# Antibody substitutions against the 30S ribosomal protein S24e of Euryarchaeota archaeon

Target, the 30S ribosomal protein S24e from Euryarchaeota archaeon: MEILERKDNPLLNRVEIKFVWNHPGEGTPTRKDMVIAAAKSEPNADKNLTYIKDVRTVFGKGRTEGYALIYADKASASIEPDYVSDRHKGLFGEPNEGDGE

Starting binder, an antibody Fv (H: heavy chain, L: light chain, each numbered sequentially): VH: QVQLVQSGGEVKKPGASVKVSCKASGYNIGDHVMSWVRQAPGQGLEWMGWILENYGLTKYAQKVQGRVSMTIDTHTSTANMELRSLRSDDTAVYYCAKDLLYLELKGGDYGEAVWGQGTTVTVSS VL: DVVMTQSPLSLPVTLGQPASISCRSSQSLQDLGGDTLLSWFQQRPGQSPRRLIYKASNRDSGVPDRFSGSGSGTDFTLKISRVEAEDVGVYYCMQYSDAPVTFGGGTKVEIK

The predicted pose of the binder on its target:
């Protein structure tokens, strides 16, 4: 993963990154792969507070571009819309949806 | 119908505190961003901060950090902004504003921006 | 702080004629997901502000179609295609791409 742009957003307590992943001759990276890599790009980032958005793959070039949000804490991360947070549920732990209630 | 109704105007001396209240109706006050904006006489708009109660988030403008407290009482559907250590340059109309920032929030419907009627706070010696 | 510069400061217009208000930011208001974090507000004399436009170009509910917003990056425009008497007031742009949230200095629209 290569970081194209990085922006601090102190209003929303997050870091915003635009990235590219070059994978010529390989499969497209998974959401989990991209979350791990984005979190590694930031000091003290929590992969459970990292969200991948707007992923686009350029076929024929083995190139995937995307947008990542890295929140400082759980309270700040809770502002993410359900359609985003739902795509990230269960990436790094036991699924909770429907198990407790 | 969403409405924000603010408390009445106040006259204060320098060094005092003021609490401006903002009563919301027509929506769940804790699920939407409540912003506070002030306007000095003949001047433009100045953002003071926001609170998102049900998500445990509060952000204050640096200029008023340390003097301002923003709270929400979800039982009474009321937002409060307290400004302490008042100075003459705090004289302004103070507004509460629902959804001033256009944000898509977890589990919630996006609502229309709504402003209170304003509360005039005059700080004079 | 992101500085929001509006021009003109005062805009006398003739009823039925178009009006155009400029807003420039000191840095890009586009988030990395492609959204533009700029809104336009109208404040009629003696009233609270009202949001007209969100995300640079989207009209809020109930806003007449004579209002339109355009622009991206750092340069934004609010247009009124045919000014009506009720359009008198001060117009503000606002950014929320960075803290603190900041407003432009305002553009006063008045009838000649």
């Amino acid at each position: 993963m290569e970081i194209l742009e990085r922006k601090d957003n102190p209003l929303l307590n997050r870091v915003e990154i635009k990235f590219v992943w070059n994978h010529p001759g390989e499969g497209t990276p998974t959401r989990k792969d991209m979350v791990i890599a984005a979190a590694k790009s930031e000091p003290n980032a929590d992969k459970n507070l990292t969200y991948i958005k707007d992923v686009r793959t350029v076929f024929g070039k083995g190139r995937t571009e995307g947008y990542a949000l890295i929140y400082a804490d759980k309270a700040s991360a809770s502002i993410e819309p359900d359609y985003v947070s739902d795509r990230h549920k269960g990436l790094f732990g036991e699924p909770n949806e429907g198990d407790g209630e | 119908q969403v409405q924000l109704v603010q408390s009445g105007g106040e006259v204060k001396k320098p060094g005092a505190s003021v609490k401006v209240s903002c009563k919301a109706s027509g929506y769940n006050i804790g699920d939407h961003v409540m912003s506070w904006v002030r306007q000095a006489p003949g001047q433009g708009l100045e953002w003071m901060g926001w609170i998102l109660e049900n998500y445990g988030l509060t952000k204050y403008a640096q200029k008023v950090q340390g003097r301002v407290s923003m709270t929400i009482d979800t039982h009474t559907s009321t937002a409060n902004m307290e400004l302490r250590s008042l100075r003459s340059d705090d004289t302004a109309v103070y507004y509460c504003a629902k959804d001033l920032l256009y944000l898509e929030l977890k589990g919630g419907d996006y609502g229309e921006a709504v402003w209170g009627q304003g509360t005039t706070v005059t700080v004079s010696s | 702080d992101v500085v929001m510069t509006q021009s003109p400061l005062s805009l006398p217009v003739t009823l039925g004629q178009p009006a155009s208000i400029s807003c420039r930011s000191s840095q890009s208001l586009q988030d990395l997901g492609g959204d533009t974090l700029l809104s336009w507000f109208q404040q009629r004399p003696g009233q609270s502000p009202r949001r007209l436009i969100y995300k640079a170009s989207n009209r809020d509910s109930g806003v007449p179609d004579r209002f339109s917003g355009s622009g991206s990056g750092t340069d934004f425009t609010l247009k009124i295609s045919r000014v009506e008497a009720e359009d008198v007031g001060v117009y503000y742009c606002m950014q929320y791409s960075d803290a603190p949230v900041t407003f432009g200095g305002g553009t006063k629209v008045e009838i000649k």

The structures and effects described here are computed by a structure prediction model, whose interface score ranks the designs, and no experiment has confirmed any of them.

## H: G to P at position 107, L: L to I at position 32, L: D to Y at position 98

Introducing these three substitutions together into the starting binder is predicted to decrease its affinity for the target, so the starting design is kept. In it, H:G107 in CDR-H3 lies lightly against target D82. L:L32 in CDR-L1 rests on a broad patch of target E5, K7, E16, I17, K18 and Y67, and L:D98 in CDR-L3 skims P10 and L11. None of the replacements is placed with confidence. Tyrosine is much bulkier than aspartate and may crowd the loop at P10 and L11, but the mutant cannot show which substitution does the harm.

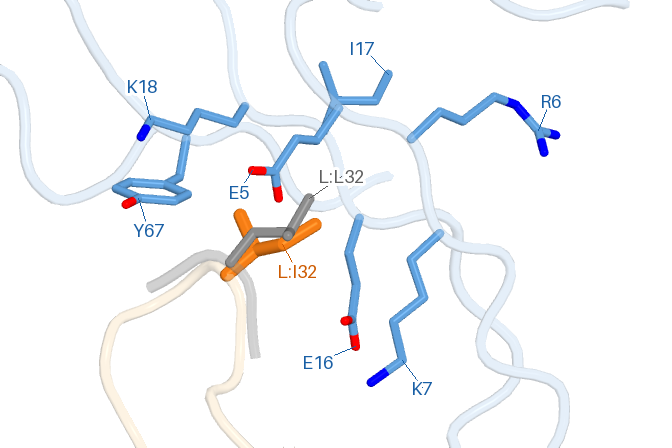
Close-up of L: L to I at position 32, with the old side chain in gray, the new one in orange and target residues, including E5, E16, I17 and Y67, in blue. Dashes in these pictures mark polar contacts in a single prediction; only those that persist from model to model count as bonds in the text.

## H: K to Q at position 59, L: L to K at position 32, L: A to I at position 99

With this trio on the binder, predicted binding is down against the best design so far, which remains the start. H:K59 in CDR-H2 hydrogen-bonds to the backbone of target P10 and to N13, and also lies along L11. L:L32 covers its mixed patch, and L:A99 in CDR-L3 sits on P10 and L11. The model gives no reliable placement for any of the three new residues. One likely cost is the lysine at L:32, which trades a nonpolar side chain for a positive charge close to target K7 and K18. The shares of the other two stay unknown.

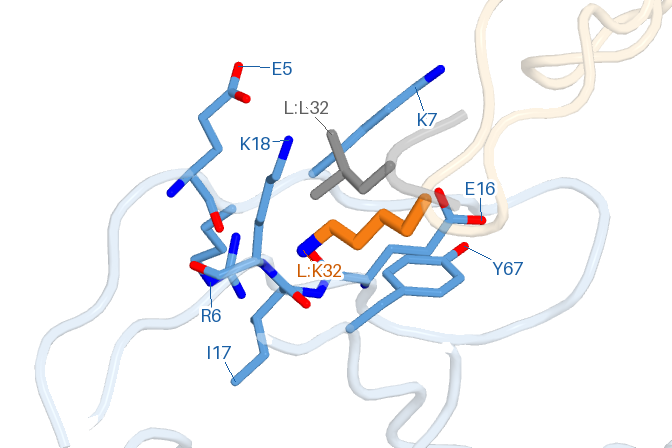
Close-up of L: L to K at position 32, laid onto the earlier design's pose, near target K7, K18, E5 and E16.

## H: E to F at position 104, H: K to Y at position 106, L: V to W at position 101

The mutant with these three substitutions shows a loss of predicted affinity, and the starting design carries on. H:E104 and H:K106 belong to CDR-H3. The first grazes target I79 and P81, while the second makes light contact with I79, E80, P81 and D82. L:V101 in CDR-L3 sits against L11. Once all three are replaced, the model no longer settles on where they go. Each new side chain is a large aromatic, and so much added bulk may be hard to fit, though the three effects cannot be separated.

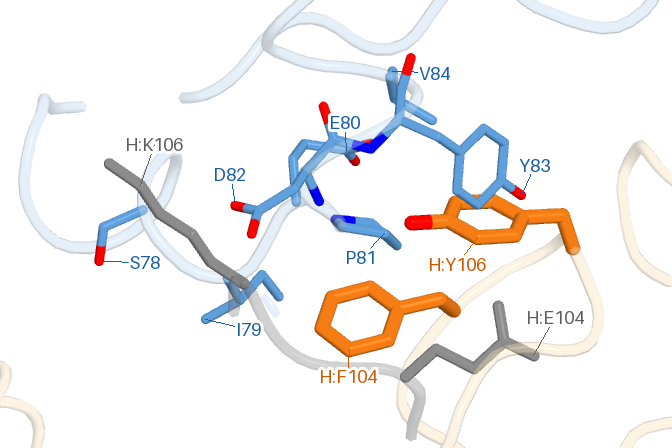
Close-up of H: K to Y at position 106 and H: E to F at position 104, laid onto the earlier design's pose, near target I79, E80, P81 and D82.

## H: Y to H at position 55

Binding-wise, this single mutant is predicted to be improved, and it becomes the best design so far. In the starting design H:Y55, in CDR-H2, lies against target S78 and I79. H:H55 keeps its contact with I79 and now hydrogen-bonds to S78. Elsewhere, H:K106 settles onto I79 and forms a salt bridge with D82. The smaller, polar histidine probably suits a spot where a serine neighbors an isoleucine.

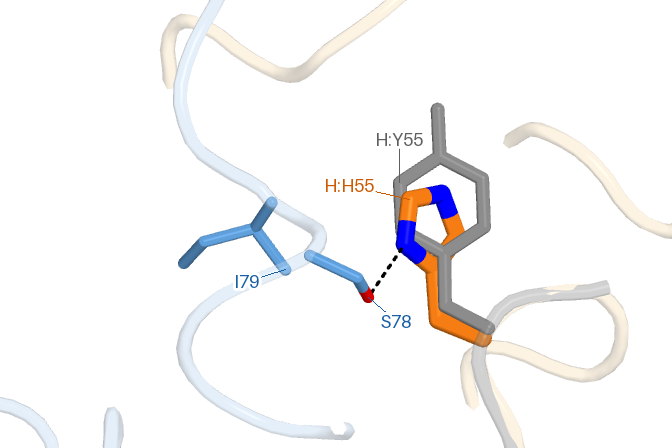
Close-up of H: Y to H at position 55, near target S78 and I79.

## H: K to G at position 106

Introduced into the best design so far, this substitution produces no net change in predicted binding, and it is not carried forward. H:K106 has a good deal to lose: a backbone-to-backbone hydrogen bond with target I79, side-chain contact with I79 and D82, and a salt bridge with D82. H:G106 has no side chain and only brushes I79, P81 and D82. Meanwhile H:H55 shifts its contact from I79 to S78, and L:D98 moves onto P10. These small rearrangements may offset the lost charge pair, which in any case seems to add little overall.

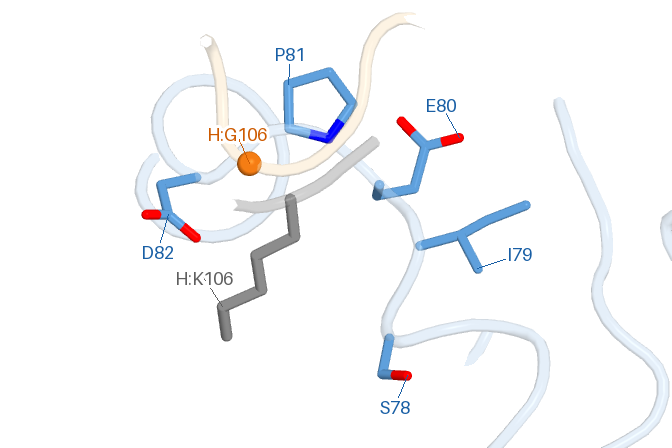
Close-up of H: K to G at position 106, near target I79, P81 and D82.

## H: W to R at position 50

Introducing this substitution into the binder is predicted to decrease its affinity for the target sharply, and the best design so far stays in place. H:W50, in CDR-H2, rests its broad aromatic side chain on target L11. H:R50 has no dependable position in the model. The likely reason is polarity: a charged arginine is a poor partner for a leucine that had an aromatic surface against it.

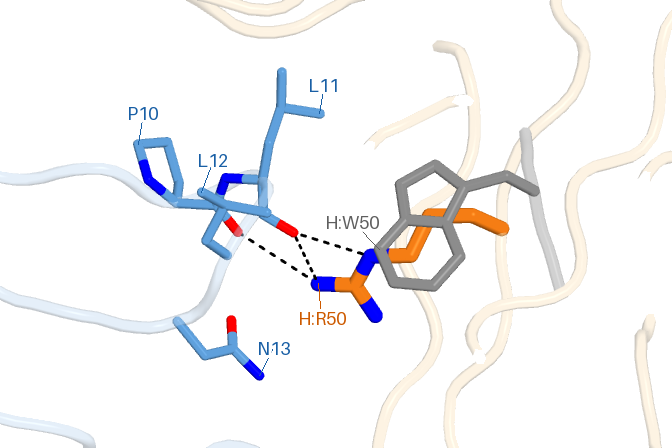
Close-up of H: W to R at position 50, near target L11 and its neighbors P10, L12 and N13.

## L: A to L at position 99

With this substitution on the binder, predicted binding is up against the best design so far, and the mutant takes over that role. L:A99, in CDR-L3, touches target P10 and L11. L:L99 is modelled in steady contact with P10 only, while H:H55 gains contact with S78. The larger nonpolar side chain probably suits this nonpolar stretch of the target better than alanine does, although the contacts themselves do not show a clear net gain.

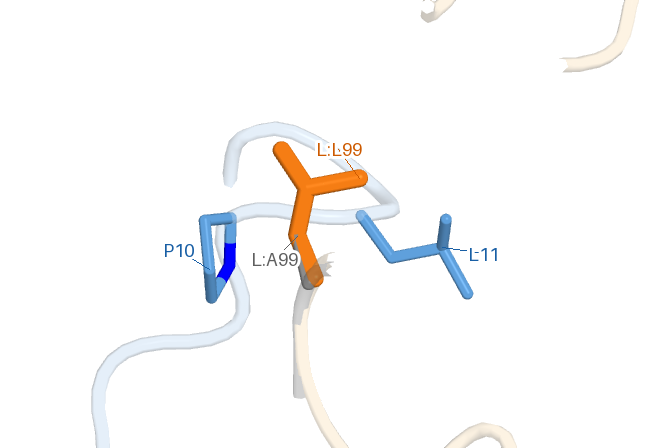
Close-up of L: A to L at position 99, near target P10 and L11.

## H: L to M at position 105

The mutant comes out at parity in predicted affinity, and the best design so far is left as it was. H:L105, in CDR-H3, sits on target I79, and H:M105 does the same. Leucine and methionine are both nonpolar and similar in size, which probably explains why the exchange makes so little difference.

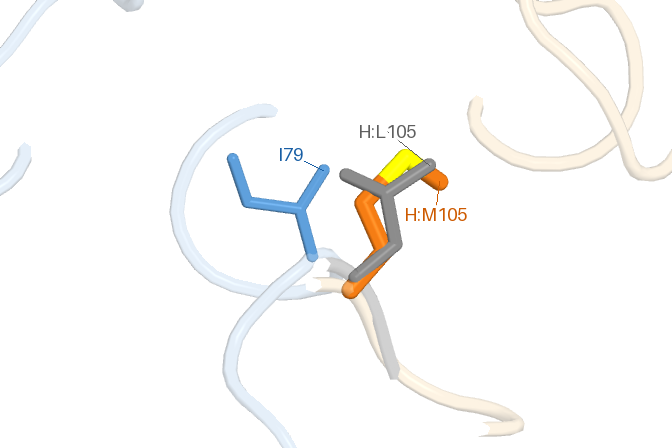
Close-up of H: L to M at position 105, near target I79.

## H: K to G at position 106, H: D to N at position 109, L: L to F at position 32

Binding-wise, the mutant with these three substitutions is predicted to be improved, and all three are carried forward. H:K106 gives up its backbone hydrogen bond with target I79 and its contact with I79 and D82, and H:G106 merely skirts I79 through D82. Position H:109 has no steady target contact before or after. L:F32 keeps hold of E5, E16, I17 and Y67, adds K18, and lets go of R6 and K7. Nearby, H:G107 gains a backbone hydrogen bond to D82, while H:H55 leaves I79.

H: K to G at position 106 was neutral alone, though in a design that still had L:A99. That hints that the gain comes from the other two or from the combination. An aromatic ring at L:32, facing Y67 and I17, is a plausible contributor, but no mutant isolates it.

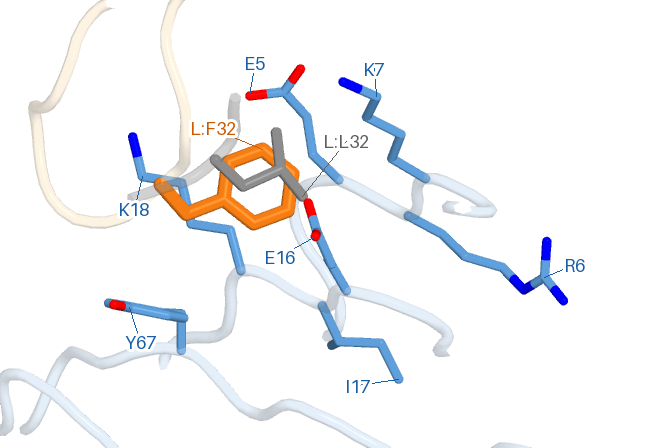
Close-up of L: L to F at position 32, near target E5, E16, I17, K18 and Y67.

## H: L to F at position 57

Introduced into the best design so far, this substitution produces a large loss in predicted binding and is dropped. H:L57, in CDR-H2, sits on target A75 and S76, two small helix residues. The model cannot place H:F57 with confidence. Phenylalanine is just as nonpolar but larger, so the probable problem is size.

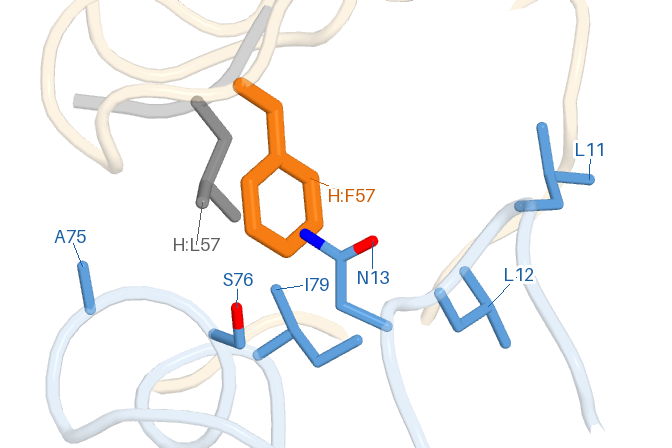
Close-up of H: L to F at position 57, near target A75 and S76.

## H: G to R at position 106, L: L to A at position 37, L: L to A at position 99

Introducing these three substitutions into the binder is predicted to decrease its affinity for the target, and the best design so far stands. H:R106 looks well connected: it hydrogen-bonds to the backbone of target S78, shares a backbone-to-backbone hydrogen bond with I79, and forms a salt bridge with D82. L:A99, a return to the earlier residue, still touches P10 and L11, and L:D98 now reaches P10. Position L:37, in CDR-L1, has no steady target contact either way.

Against this, H:K59 loses its hydrogen bond to N13, and H:G107 loses its backbone bond to D82. The new charge pair apparently does not make up for what is lost, but the blame cannot be divided among the three.

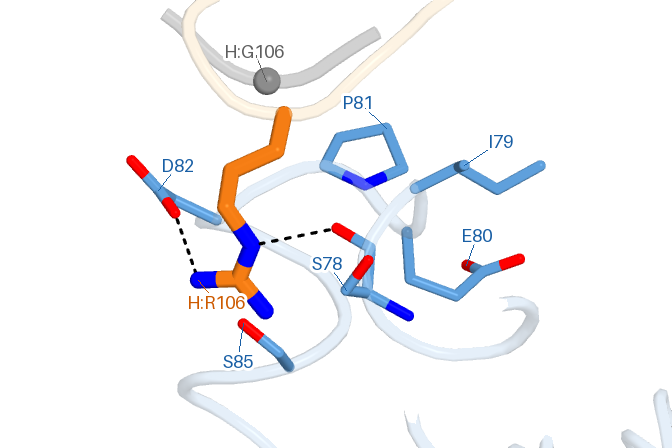
Close-up of H: G to R at position 106, near target S78, I79 and D82.

## H: L to R at position 52, L: F to L at position 32, L: D to S at position 98

With these three on the binder, predicted binding is far down against the best design so far, which is retained. H:L52, in CDR-H2, lightly touches target I79. L:F32 lies across E5, E16, I17, K18 and Y67, and L:D98 glances off P10 and L11. All three replacements are left without a trustworthy position. A positive charge at H:52, beside a nonpolar isoleucine, is a likely cost. Returning L:32 to leucine may add to it, but the two are not tested apart.

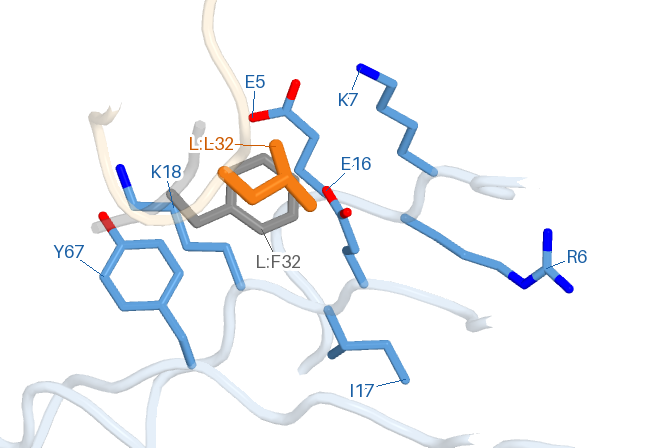
Close-up of L: F to L at position 32, near target E5, E16, I17, K18 and Y67.

## H: G to R at position 106, H: N to D at position 109, L: L to A at position 99

The mutant with these three substitutions shows a large loss of predicted affinity, and none is kept. H:R106 again forms a salt bridge with target D82, where H:G106 had only slight contact. L:A99 stays on P10 and L11 as L:L99 did, and position H:109 remains without steady contact. The listed contacts therefore do not explain so large a drop. They show only that a charge pair with D82 does not guarantee a better prediction.

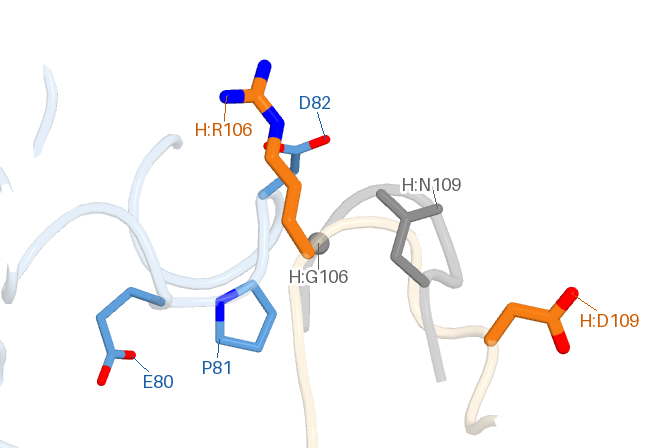
Close-up of H: G to R at position 106 and H: N to D at position 109, near target E80, P81 and D82.

## H: L to F at position 103, H: L to F at position 105, L: L to M at position 99

Binding-wise, this triple mutant is predicted to be badly impaired, and the best design so far goes on unchanged. H:L103, in CDR-H3, sits on target L12, and H:F103 loses that contact. H:F105 still rests on I79, and L:M99 still rests on P10 and L11. The lost contact at L12 is the visible difference, perhaps because phenylalanine is too large there, but the other two substitutions may also contribute.

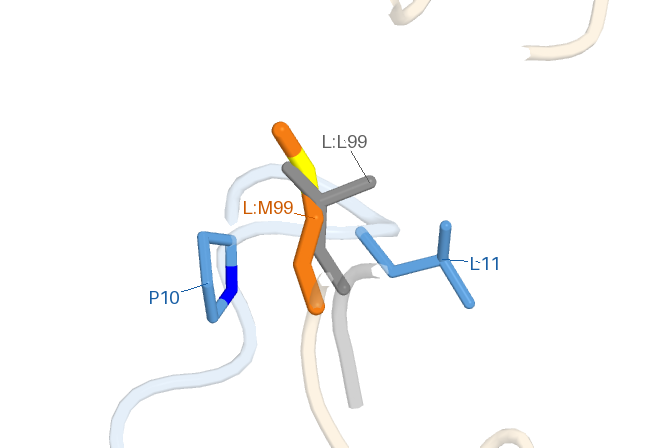
Close-up of L: L to M at position 99, near target P10 and L11.

## H: L to R at position 103

Introduced into the best design so far, this substitution produces a large loss in predicted binding, and H:L103 is kept. That leucine meets target L12, one nonpolar side chain against another. H:R103 has no settled place in the model. Putting a charged side chain where a leucine faces a leucine is the likely fault.

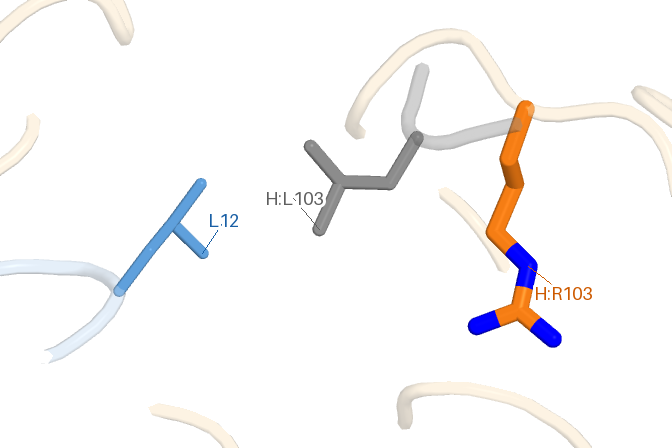
Close-up of H: L to R at position 103, laid onto the earlier design's pose, near target L12.

## H: G to K at position 107

Introducing this substitution into the binder is predicted to decrease its affinity for the target, so the glycine remains. The backbone of H:G107 hydrogen-bonds to target D82. H:K107 carries a charge opposite to that of D82, yet it keeps only a faint contact and the hydrogen bond is gone. Losing that bond probably matters more than any attraction between the charges.

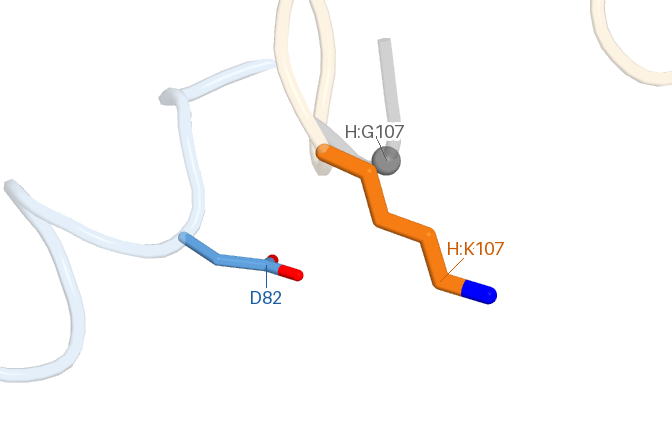
Close-up of H: G to K at position 107, near target D82.

## H: K to R at position 59

With this substitution on the binder, predicted binding is far down against the best design so far, and H:K59 stays. The lysine hydrogen-bonds to the backbone of target P10 and to N13. H:R59 keeps the first bond but only rests against N13. Both side chains are positively charged, so charge is not the issue. The larger arginine probably fits less well, though one lost hydrogen bond seems a thin explanation for so large a drop.

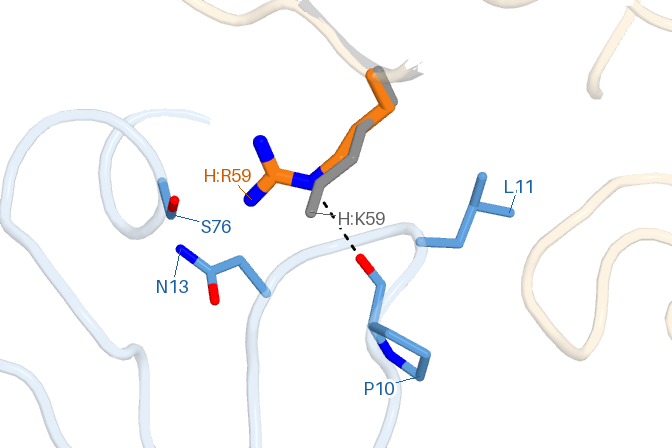
Close-up of H: K to R at position 59, near target P10 and N13.

## The overall best design

The best design overall is the mutant that brought in H:G106, H:N109 and L:F32 on top of H:H55 and L:L99. It is predicted to bind far better than the starting binder, and its interface is modelled with confidence.

Final binder: VH: QVQLVQSGGEVKKPGASVKVSCKASGYNIGDHVMSWVRQAPGQGLEWMGWILENHGLTKYAQKVQGRVSMTIDTHTSTANMELRSLRSDDTAVYYCAKDLLYLELGGGNYGEAVWGQGTTVTVSS VL: DVVMTQSPLSLPVTLGQPASISCRSSQSLQDFGGDTLLSWFQQRPGQSPRRLIYKASNRDSGVPDRFSGSGSGTDFTLKISRVEAEDVGVYYCMQYSDLPVTFGGGTKVEIK

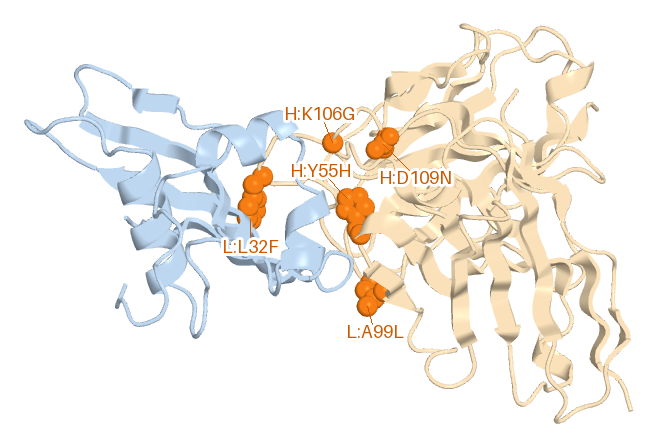
The whole final complex, with the target in pale blue, the binder in pale orange, and the side chains that differ from the start shown as orange spheres.

## What this target wants from a binder

The predictions favor a nonpolar core around target L11 and L12. H:W47, H:W50, L:V101 and L:L99 gather at L11, and H:L103 covers L12. Arginine at H:50 or H:103 is strongly disfavored. At L:99, leucine beats alanine in a direct comparison, while isoleucine and methionine appear only in weaker combinations, so their own effects remain open.

Beside this core, H:59 calls for lysine, which reaches the backbone of P10 and the side chain of N13. Arginine is much worse there despite having the same charge, and glutamine is found only in a weaker trio.

Along the helix, the predictions favor a leucine at H:57, against A75 and S76, over the larger phenylalanine. They also favor a small polar histidine at H:55, beside S78, and a nonpolar side chain at H:105, on I79, where leucine and methionine are equivalent. Near D82, glycine at H:107 offers a backbone hydrogen bond that lysine loses. At H:106, glycine costs nothing on its own, and arginine's salt bridge with D82 comes only with weaker combinations, so adding charge there is not a dependable route to improvement.

At L:32, phenylalanine over E5, E16, I17, K18 and Y67 belongs to the best combination, but its own share, like that of H:N109, is unproven. Above all, the predictions advise against placing charge on the nonpolar contacts, adding bulk over the small helix residues, or judging a substitution by its new contacts alone.